Minibinder variants against a Pseudomonas LytR/AlgR response regulator

The target is a DNA-binding response regulator of the LytR/AlgR family from Pseudomonas, possibly a single domain of it.

Target sequence: MRLKCWSRREYRELNISEFALIKAEQKYVIGVLPSGVEWFLPHKTSVEGVELAAPQFIRASRSVLVAPAHVMGVSGRSKKRVLHTTVGDYRLSRLVRLEPVMAAARSNALCL

Starting binder sequence: EEEEEEEDMEILEINLRNQRRNLRRFRRYLASSPAGGEERRMERRYERRIERVIRIFAKELREYRRRRA

Predicted starting complex, target first:
């Protein structure tokens, strides 16, 4: 899935698979590259639309999808868990099943 | 409640073990890698991220153990 993404006055075509994480913030959907650089996705893009088009992403919450390779683990109490990724920490919805998240964290050993 | 705390501790123990192994392996890679410039900077950023995550897991695990003492 190729997207025309924006950063300031610049835009680039990026594959959705290049992002470590997809997040919704206010009116925008943002892709975060492994480097931590953020790109705005096209205005018609939704987190749900990305999830459907790129099912390899793990849903962390209503507003966050993460690539399995970028999951580092989970902390916090059972109702207030935090997902730790290579590019930041995000609330993990209590509705999300932990098994896929923990499996991804276990296999996330190398960025090589 | 007691079962929830044990599960939370087990999750932290697993995650901490995984990331300590990840750090050890990654440092070994860094020691043998000829990378430089931008690639090396990205690698060092990742190393620092692993270190930070380890500190988070270790701190929270200590808090659980203190409360149970």
């Amino acid at each position: 899935m190729r997207l025309k993404c924006w950063s300031r006055r610049e835009y680039r075509e990026l594959n959705i698979s290049e992002f470590a994480l997809i997040k919704a913030e206010q009116k925008y959907v943002i892709g975060v590259l492994p480097s931590g650089v953020e790109w705005f996705l096209p205005h018609k893009t939704s987190v749900e639309g990305v999830e459907l088009a790129a099912p390899q992403f793990i849903r962390a919450s209503r507003s966050v999808l993460v690539a399995p390779a970028h999951v580092m683990g989970v902390s916090g109490r059972s109702k207030k868990r935090v997902l730790h990724t290579t590019v930041g920490d995000y609330r993990l919805s209590r509705l999300v099943r932990l098994e896929p998240v923990m499996a991804a964290a276990r296999s996330n050993a190398l960025c090589l | 409640e007691e079962e929830e705390e044990e599960e939370d501790m087990e999750i932290l123990e697993i995650n901490l073990r995984n990331q300590r192994r990840n750090l050890r392996r990654f440092r070994r890679y860094l020691a043998s890698s000829p990378a430089g410039g931008e690639e090396r900077r990205m690698e060092r950023r990742y190393e620092r991220r692993i270190e930070r995550v380890i500190r988070i897991f270790a701190k929270e695990l200590r808090e659980y153990r203190r409360r149970r003492a």

All structures here are predicted, and every effect on binding is computed from them rather than measured.

1. The first changes are D8Q and F26V, both in binder helix 1. D8 lies against target R77, hydrogen-bonds to the S78 backbone and forms a salt bridge with R81, while F26 only grazes target L112. Computed binding goes down sharply, so the starting design remains the parent sequence. Q8 keeps only a hydrogen bond to target R81, and binder I11, I14 and N15 lose packing contacts. Removing an acid from this basic patch is a plausible cause, though F26V may contribute.

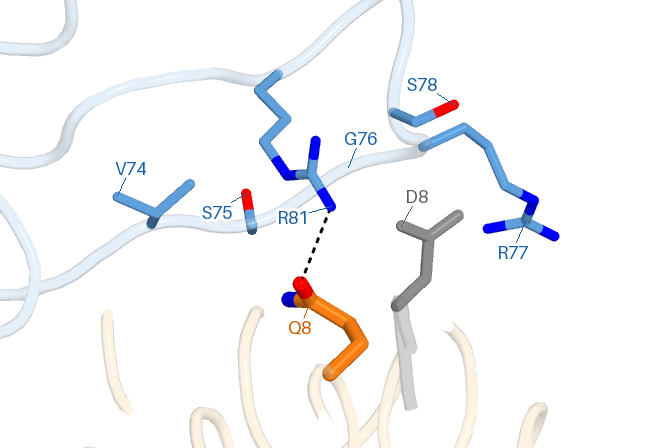
D8Q beside target R77, S78 and R81, with the old side chain in gray, the new one in orange and target residues in blue. Here and below, any dashes link polar atoms that lie close in one sampled model; the discussion ignores those that don't recur across predictions.

2. F57D and R67M alter helix 2. F57 covers target G73, S75 and H84, and R67 sits near the similarly charged target R77. The predicted effect is strongly negative. The binder no longer docks with any certainty, so new contacts cannot be assigned. A small, charged aspartate is probably a poor substitute for a ring lying across a target strand.

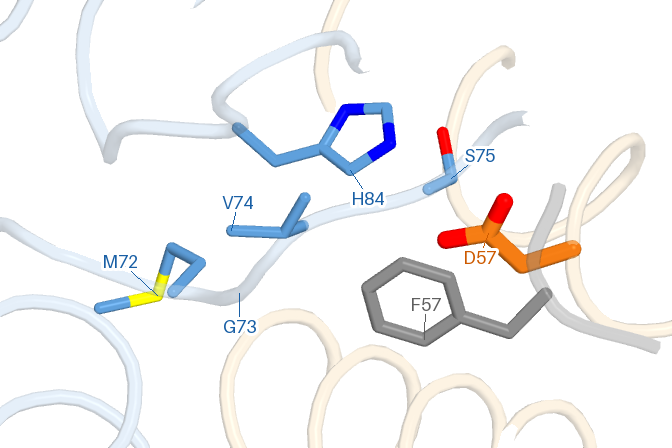
F57D with target G73, S75 and H84.

3. This variant combines F26P, at the marginal contact with target L112, and R67E, which reverses the charge facing target R77. The pair is predicted to be very damaging. E67 does form a salt bridge with target R77, while P26 has no lasting contact. Proline within helix 1 may disturb the backbone enough to outweigh any electrostatic gain.

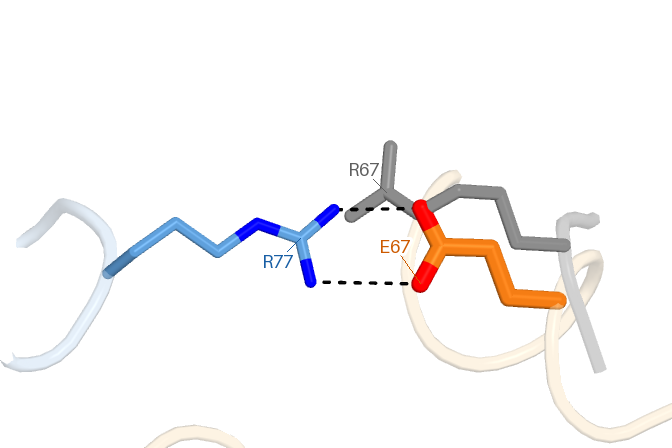
R67E with target R77.

4. L12F and Q19W enlarge two helix 1 residues. L12 rests on target S75, and Q19 touches target M72 and hydrogen-bonds to its backbone. Predicted binding is greatly reduced. F12 contacts target V74 and M102 instead, and W19 keeps the M72 interactions while reaching N108 and A109. However, binder D8, I11 and I14 lose packing, suggesting that the added bulk displaces the helix.

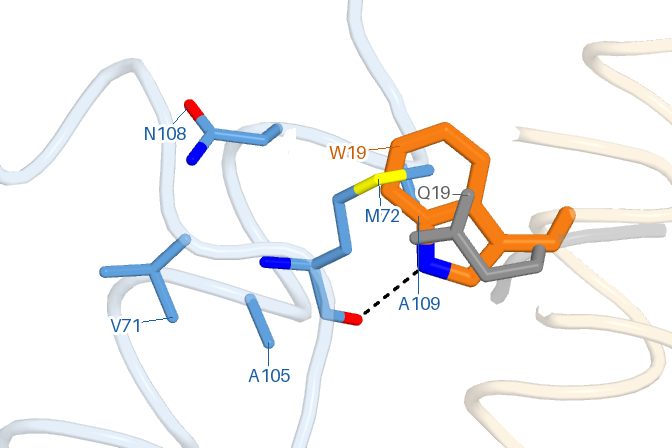
Q19W with target M72, N108 and A109.

5. Next come Y29F and E60D. Y29 brushes target L112, and E60 hydrogen-bonds to target S75 and the G76 backbone. Computed binding goes down. F29 stays peripheral, D60 makes only faint contact with its former partners, and binder I11 loses target V74. Aspartate keeps the charge but appears too short for these hydrogen bonds.

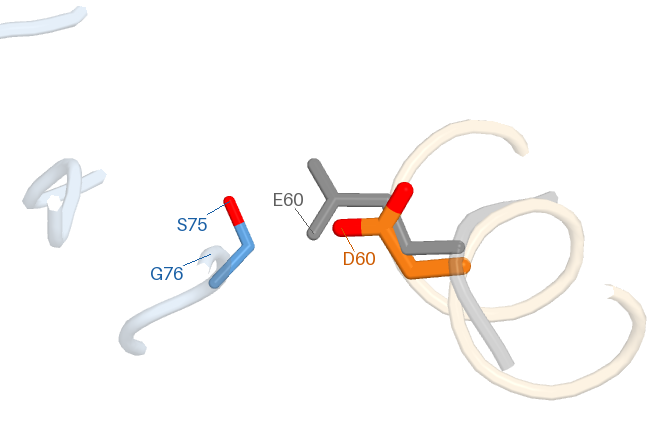
E60D with target S75 and G76.

6. E10R changes a helix 1 residue with no persistent target contact, and Y64V changes a helix 2 residue that skims target G76 and R77. Predicted binding is improved, and this variant becomes the parent sequence. Neither new side chain engages the target consistently, so the contacts do not explain the gain.

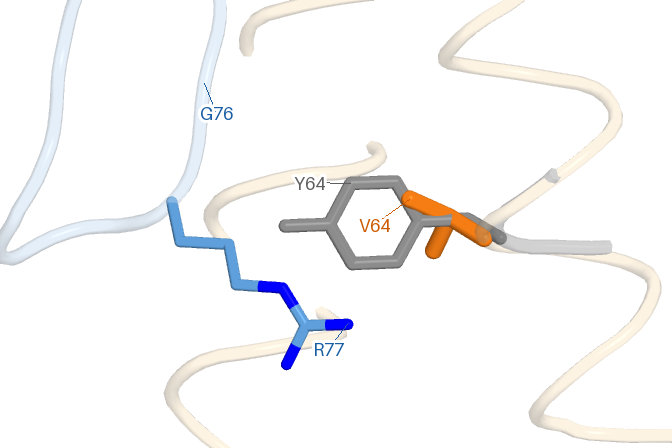
Y64V with target G76 and R77.

7. R49Q is paired with E60H. R49 lies against target M72, T86 and G88, hydrogen-bonds to the T85 and G88 backbones and pairs with D89, while E60 bonds to target S75 and G76. Predicted binding is essentially unchanged, and the parent sequence stays. Q49 retains only target M72 and T86, and H60 just brushes S75. Binder M42 and R45 gain contacts at target P34 and S35, which may offset the losses. Neither original side chain seems indispensable.

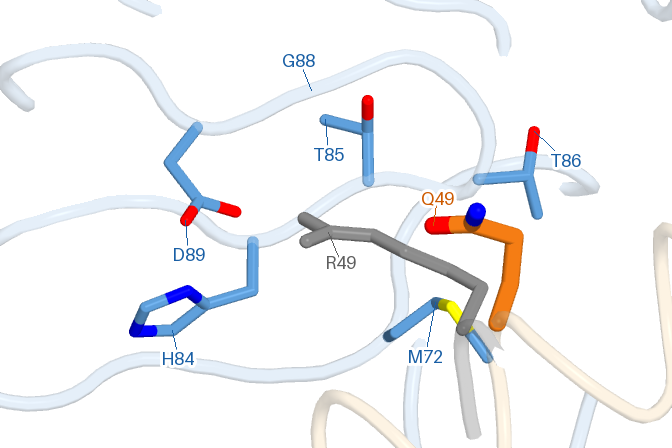
R49Q with target M72, T85, T86, G88 and D89.

8. Q19M replaces the amide bonded to the target M72 backbone, and E60D shortens the acid bonded to target S75 and G76. Together they are expected to reduce affinity substantially. M19 still touches target M72 but cannot supply the hydrogen bond, and D60 again falls short. Binder N18, R21 and R25 also lose contacts at target A109 and L110. The drop exceeds that in variant 5, hinting that Q19M adds a cost.

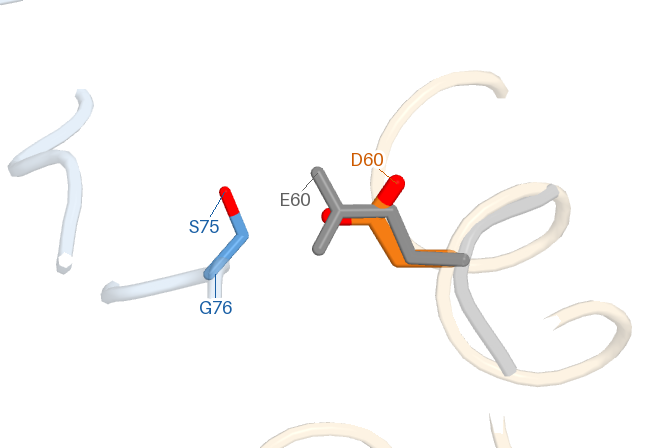
E60D next to target S75 and G76.

9. E4R and R25H both lie in helix 1. E4 is in slight contact with target S78, while R25 hydrogen-bonds to the target A109 backbone and leans on L110 and C111. The predicted effect is negative. R4 brings positive charge near target K79, and H25 trades the old contacts for packing and a backbone hydrogen bond at target L112. Repulsion, the shifted contacts or both could be responsible.

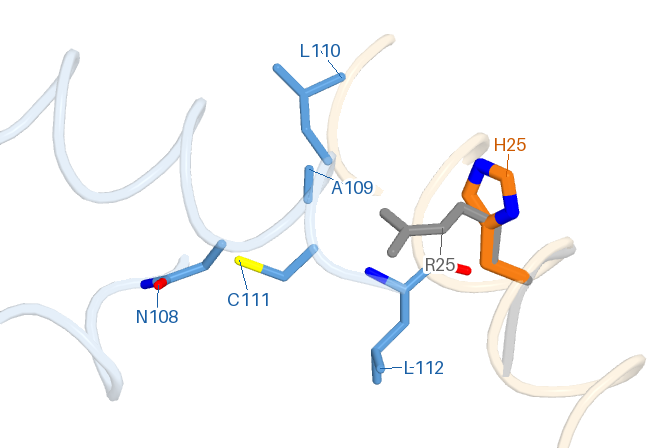
R25H with target A109, L110, C111 and L112.

10. L12A trims the leucine on target S75, and Y46F removes the hydroxyl from a helix 2 residue on target T86. Computed binding goes down steeply. F46 keeps target T86 and adds N108 and L110, but A12 loses steady contact, and binder D8 lets go of target R77 and S78. Leucine may be needed to seat this end of helix 1.

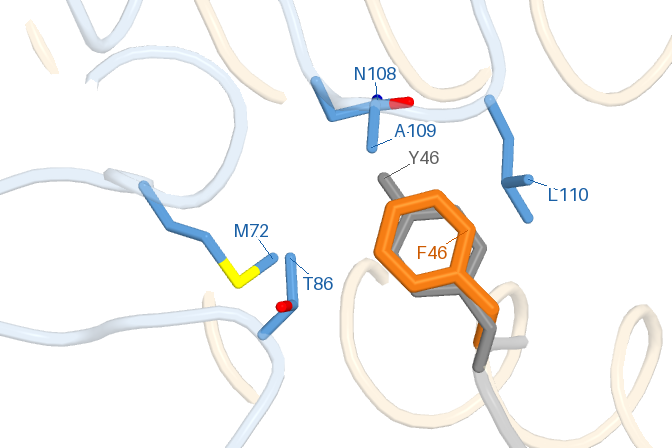
Y46F with target T86, N108 and L110.

11. The changes are L12V and N15Q. L12 contacts target S75, while N15 nestles against target G73 and M102 and hydrogen-bonds to the V74 backbone. This combination is predicted to be highly damaging. Q15 keeps the hydrogen bond and target M102 but loses G73, and V12 no longer reaches the target reliably. Binder D8 loses its interactions with target R77, S78 and R81. As in variants 4 and 10, replacing L12 coincides with a loosened D8, suggesting that leucine helps position it.

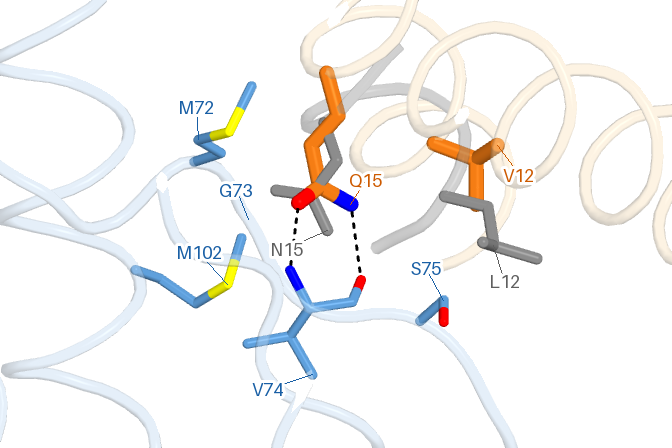
N15Q and L12V with target G73, V74, S75 and M102.

12. R49F and E60L put hydrophobic residues at two polar sites in helix 2. R49 bonds to target T85, G88 and D89, and E60 to target S75 and G76. Predicted binding is severely reduced. No reliable binding arrangement emerges. Since variant 7 lost the same bonds at little cost, the likelier problem is nonpolar bulk against polar target groups.

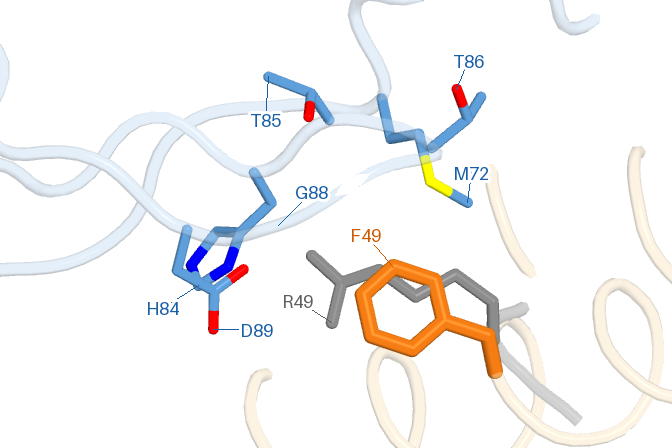
R49F, laid onto the parent sequence's pose, with target T85, T86, G88 and D89.

13. R25K and E60D both conserve charge. R25 engages target A109, L110 and C111, and E60 bonds to target S75 and G76. The variant is expected to reduce affinity. K25 makes no stable contact, D60 hardly reaches its partners, and binder N18 and R21 lose target A109 and L110. Length and hydrogen-bond geometry seem to matter beyond charge alone.

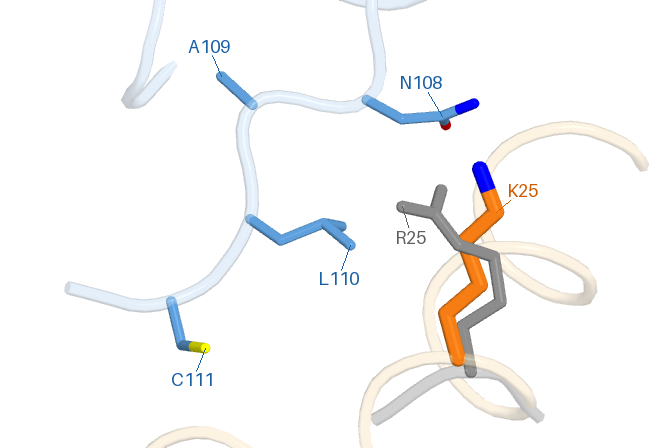
R25K with target A109, L110 and C111.

14. N15H and V53W introduce a ring into each helix. N15 sits at target G73, V74 and M102, and V53 fits against target M72 and H84. The predicted effect is negative and large. The binder's placement becomes uncertain. Both positions face the same target strand at close range, so crowding is a reasonable guess.

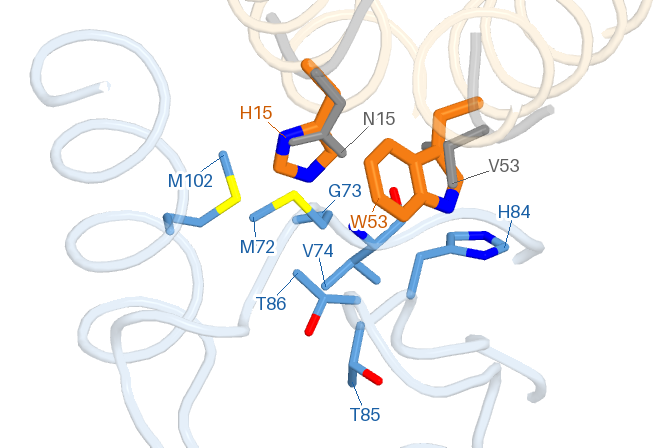
N15H and V53W with target M72, G73, V74, H84 and M102.

15. E60Y replaces the acid bonded to target S75 and G76, and R67W replaces the arginine near target R77. Computed binding goes down drastically. The complex is too uncertain for contacts to be read. Two large aromatics may fit poorly along this polar loop, and removing the possible repulsion with target R77 does not compensate.

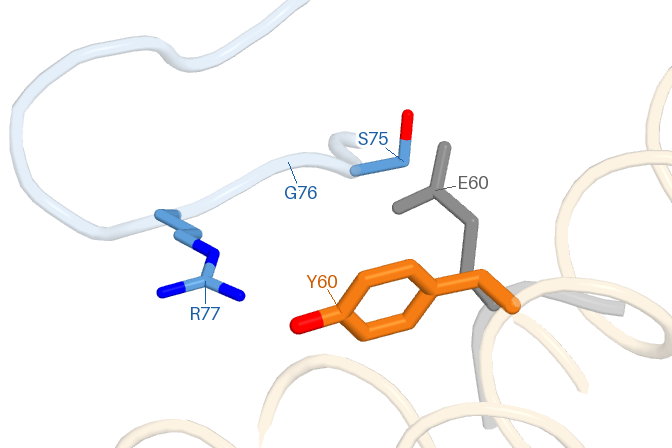
E60Y, laid onto the parent sequence's pose, with target S75, G76 and R77.

16. N18W enlarges a helix 1 residue touching target A109. R49N shortens the arginine that spans target M72, T85, T86, G88 and D89. The pair is predicted to be advantageous and is carried forward in the new parent sequence. W18 spreads over target M102, A105, R106 and L110. N49 keeps target M72 and T86 and hydrogen-bonds to the T86 backbone, while binder R52 takes over the bonds to target T85 and D89. Covering the largely nonpolar helix face probably helps, though neither change is tested alone.

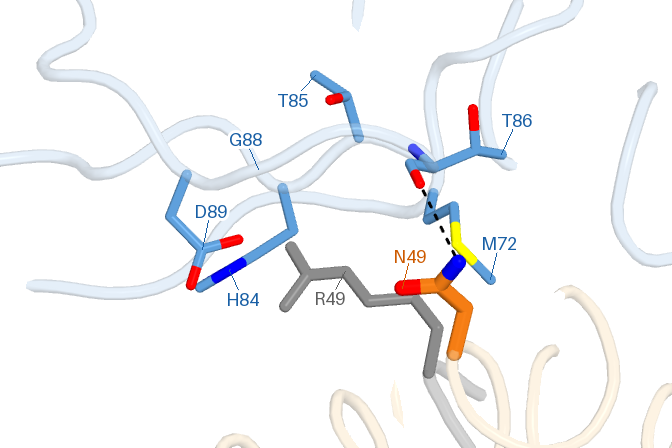
R49N with target M72, T85, T86 and D89.

17. This variant carries N15K and E60N. N15 hydrogen-bonds to the target V74 backbone, and E60 to target S75 and G76. The changes are expected to reduce affinity greatly. The prediction yields no trustworthy docked position. Lysine would put a long, charged chain into a close-fitting site, and asparagine probably shares aspartate's short reach at position 60.

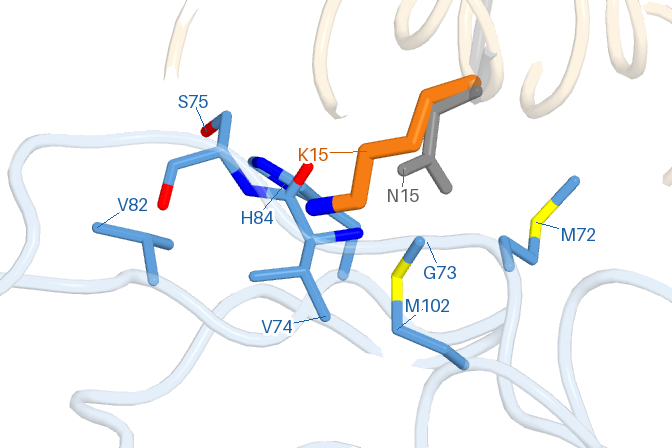
N15K, laid onto the parent sequence's pose, with target G73, V74 and M102.

18. D8H changes the acid at target R77, S78 and R81, and W18D changes the ring covering target M102, A105, R106 and L110. Predicted binding is reduced. H8 rests against target G76 and R77 without the salt bridge or hydrogen bond, and D18 touches only target R106. Both lost charge pairing and lost nonpolar coverage may contribute.

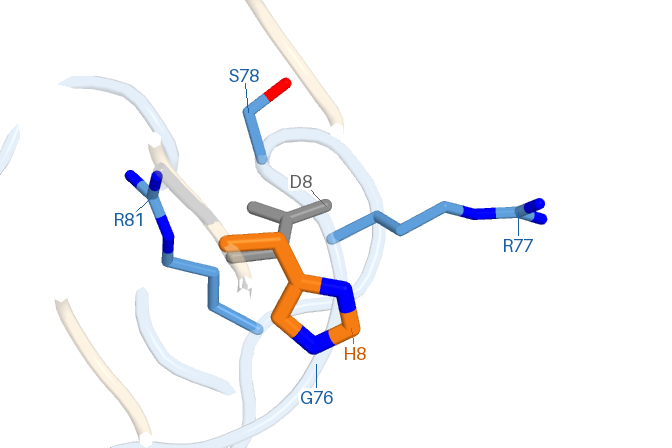
D8H with target G76, R77, S78 and R81.

The best design is variant 16, which carries E10R, N18W, R49N and Y64V. Its interface is modelled with confidence, and its predicted binding is much improved over the start.

Final binder sequence: EEEEEEEDMRILEINLRWQRRNLRRFRRYLASSPAGGEERRMERRYERNIERVIRIFAKELREVRRRRA

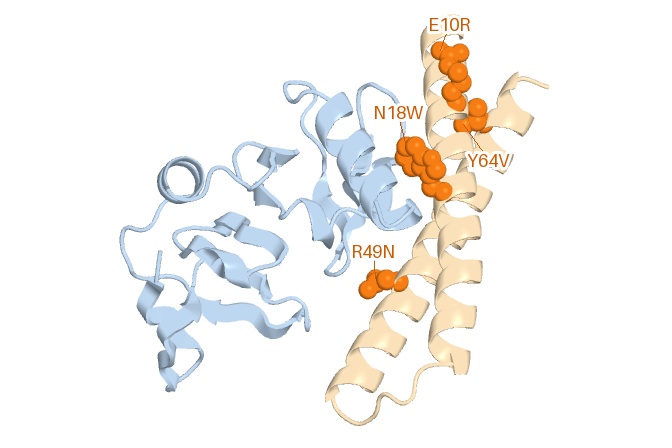
The final complex, with the target in pale blue, the binder in pale orange and side chains that differ from the start as orange spheres.

Because changes came in pairs, the preferences at single positions are inferences. The predictions favor two helices fitted closely around the target strand from M72 to S75. Binder I11, L12, I50, V53, I56 and F57 provide nonpolar packing there and at target H84 and M102, with leucine preferred at 12. The amides N15 and Q19 supply hydrogen bonds to the target backbone at V74 and M72.

Around this core, the predictions favor an acid at binder position 8 for target R81, a large aromatic at 18 for the target helix face from M102 to L110, and arginine at 25 near target C111. Position 49 accepts a neutral amide beside target T86, with binder R52 pairing with target D89 in the best design. Glutamate suits position 60, although histidine is tolerated alongside R49Q. R10 and V64 are worth keeping, though their benefit is unexplained.

The predictions disfavor larger residues at binder positions 15 and 53, an acid in place of F57, shortened or hydrophobic residues at 60, and proline within helix 1. Added contacts are not expected to help when they come at the expense of helix 1's hold on the target.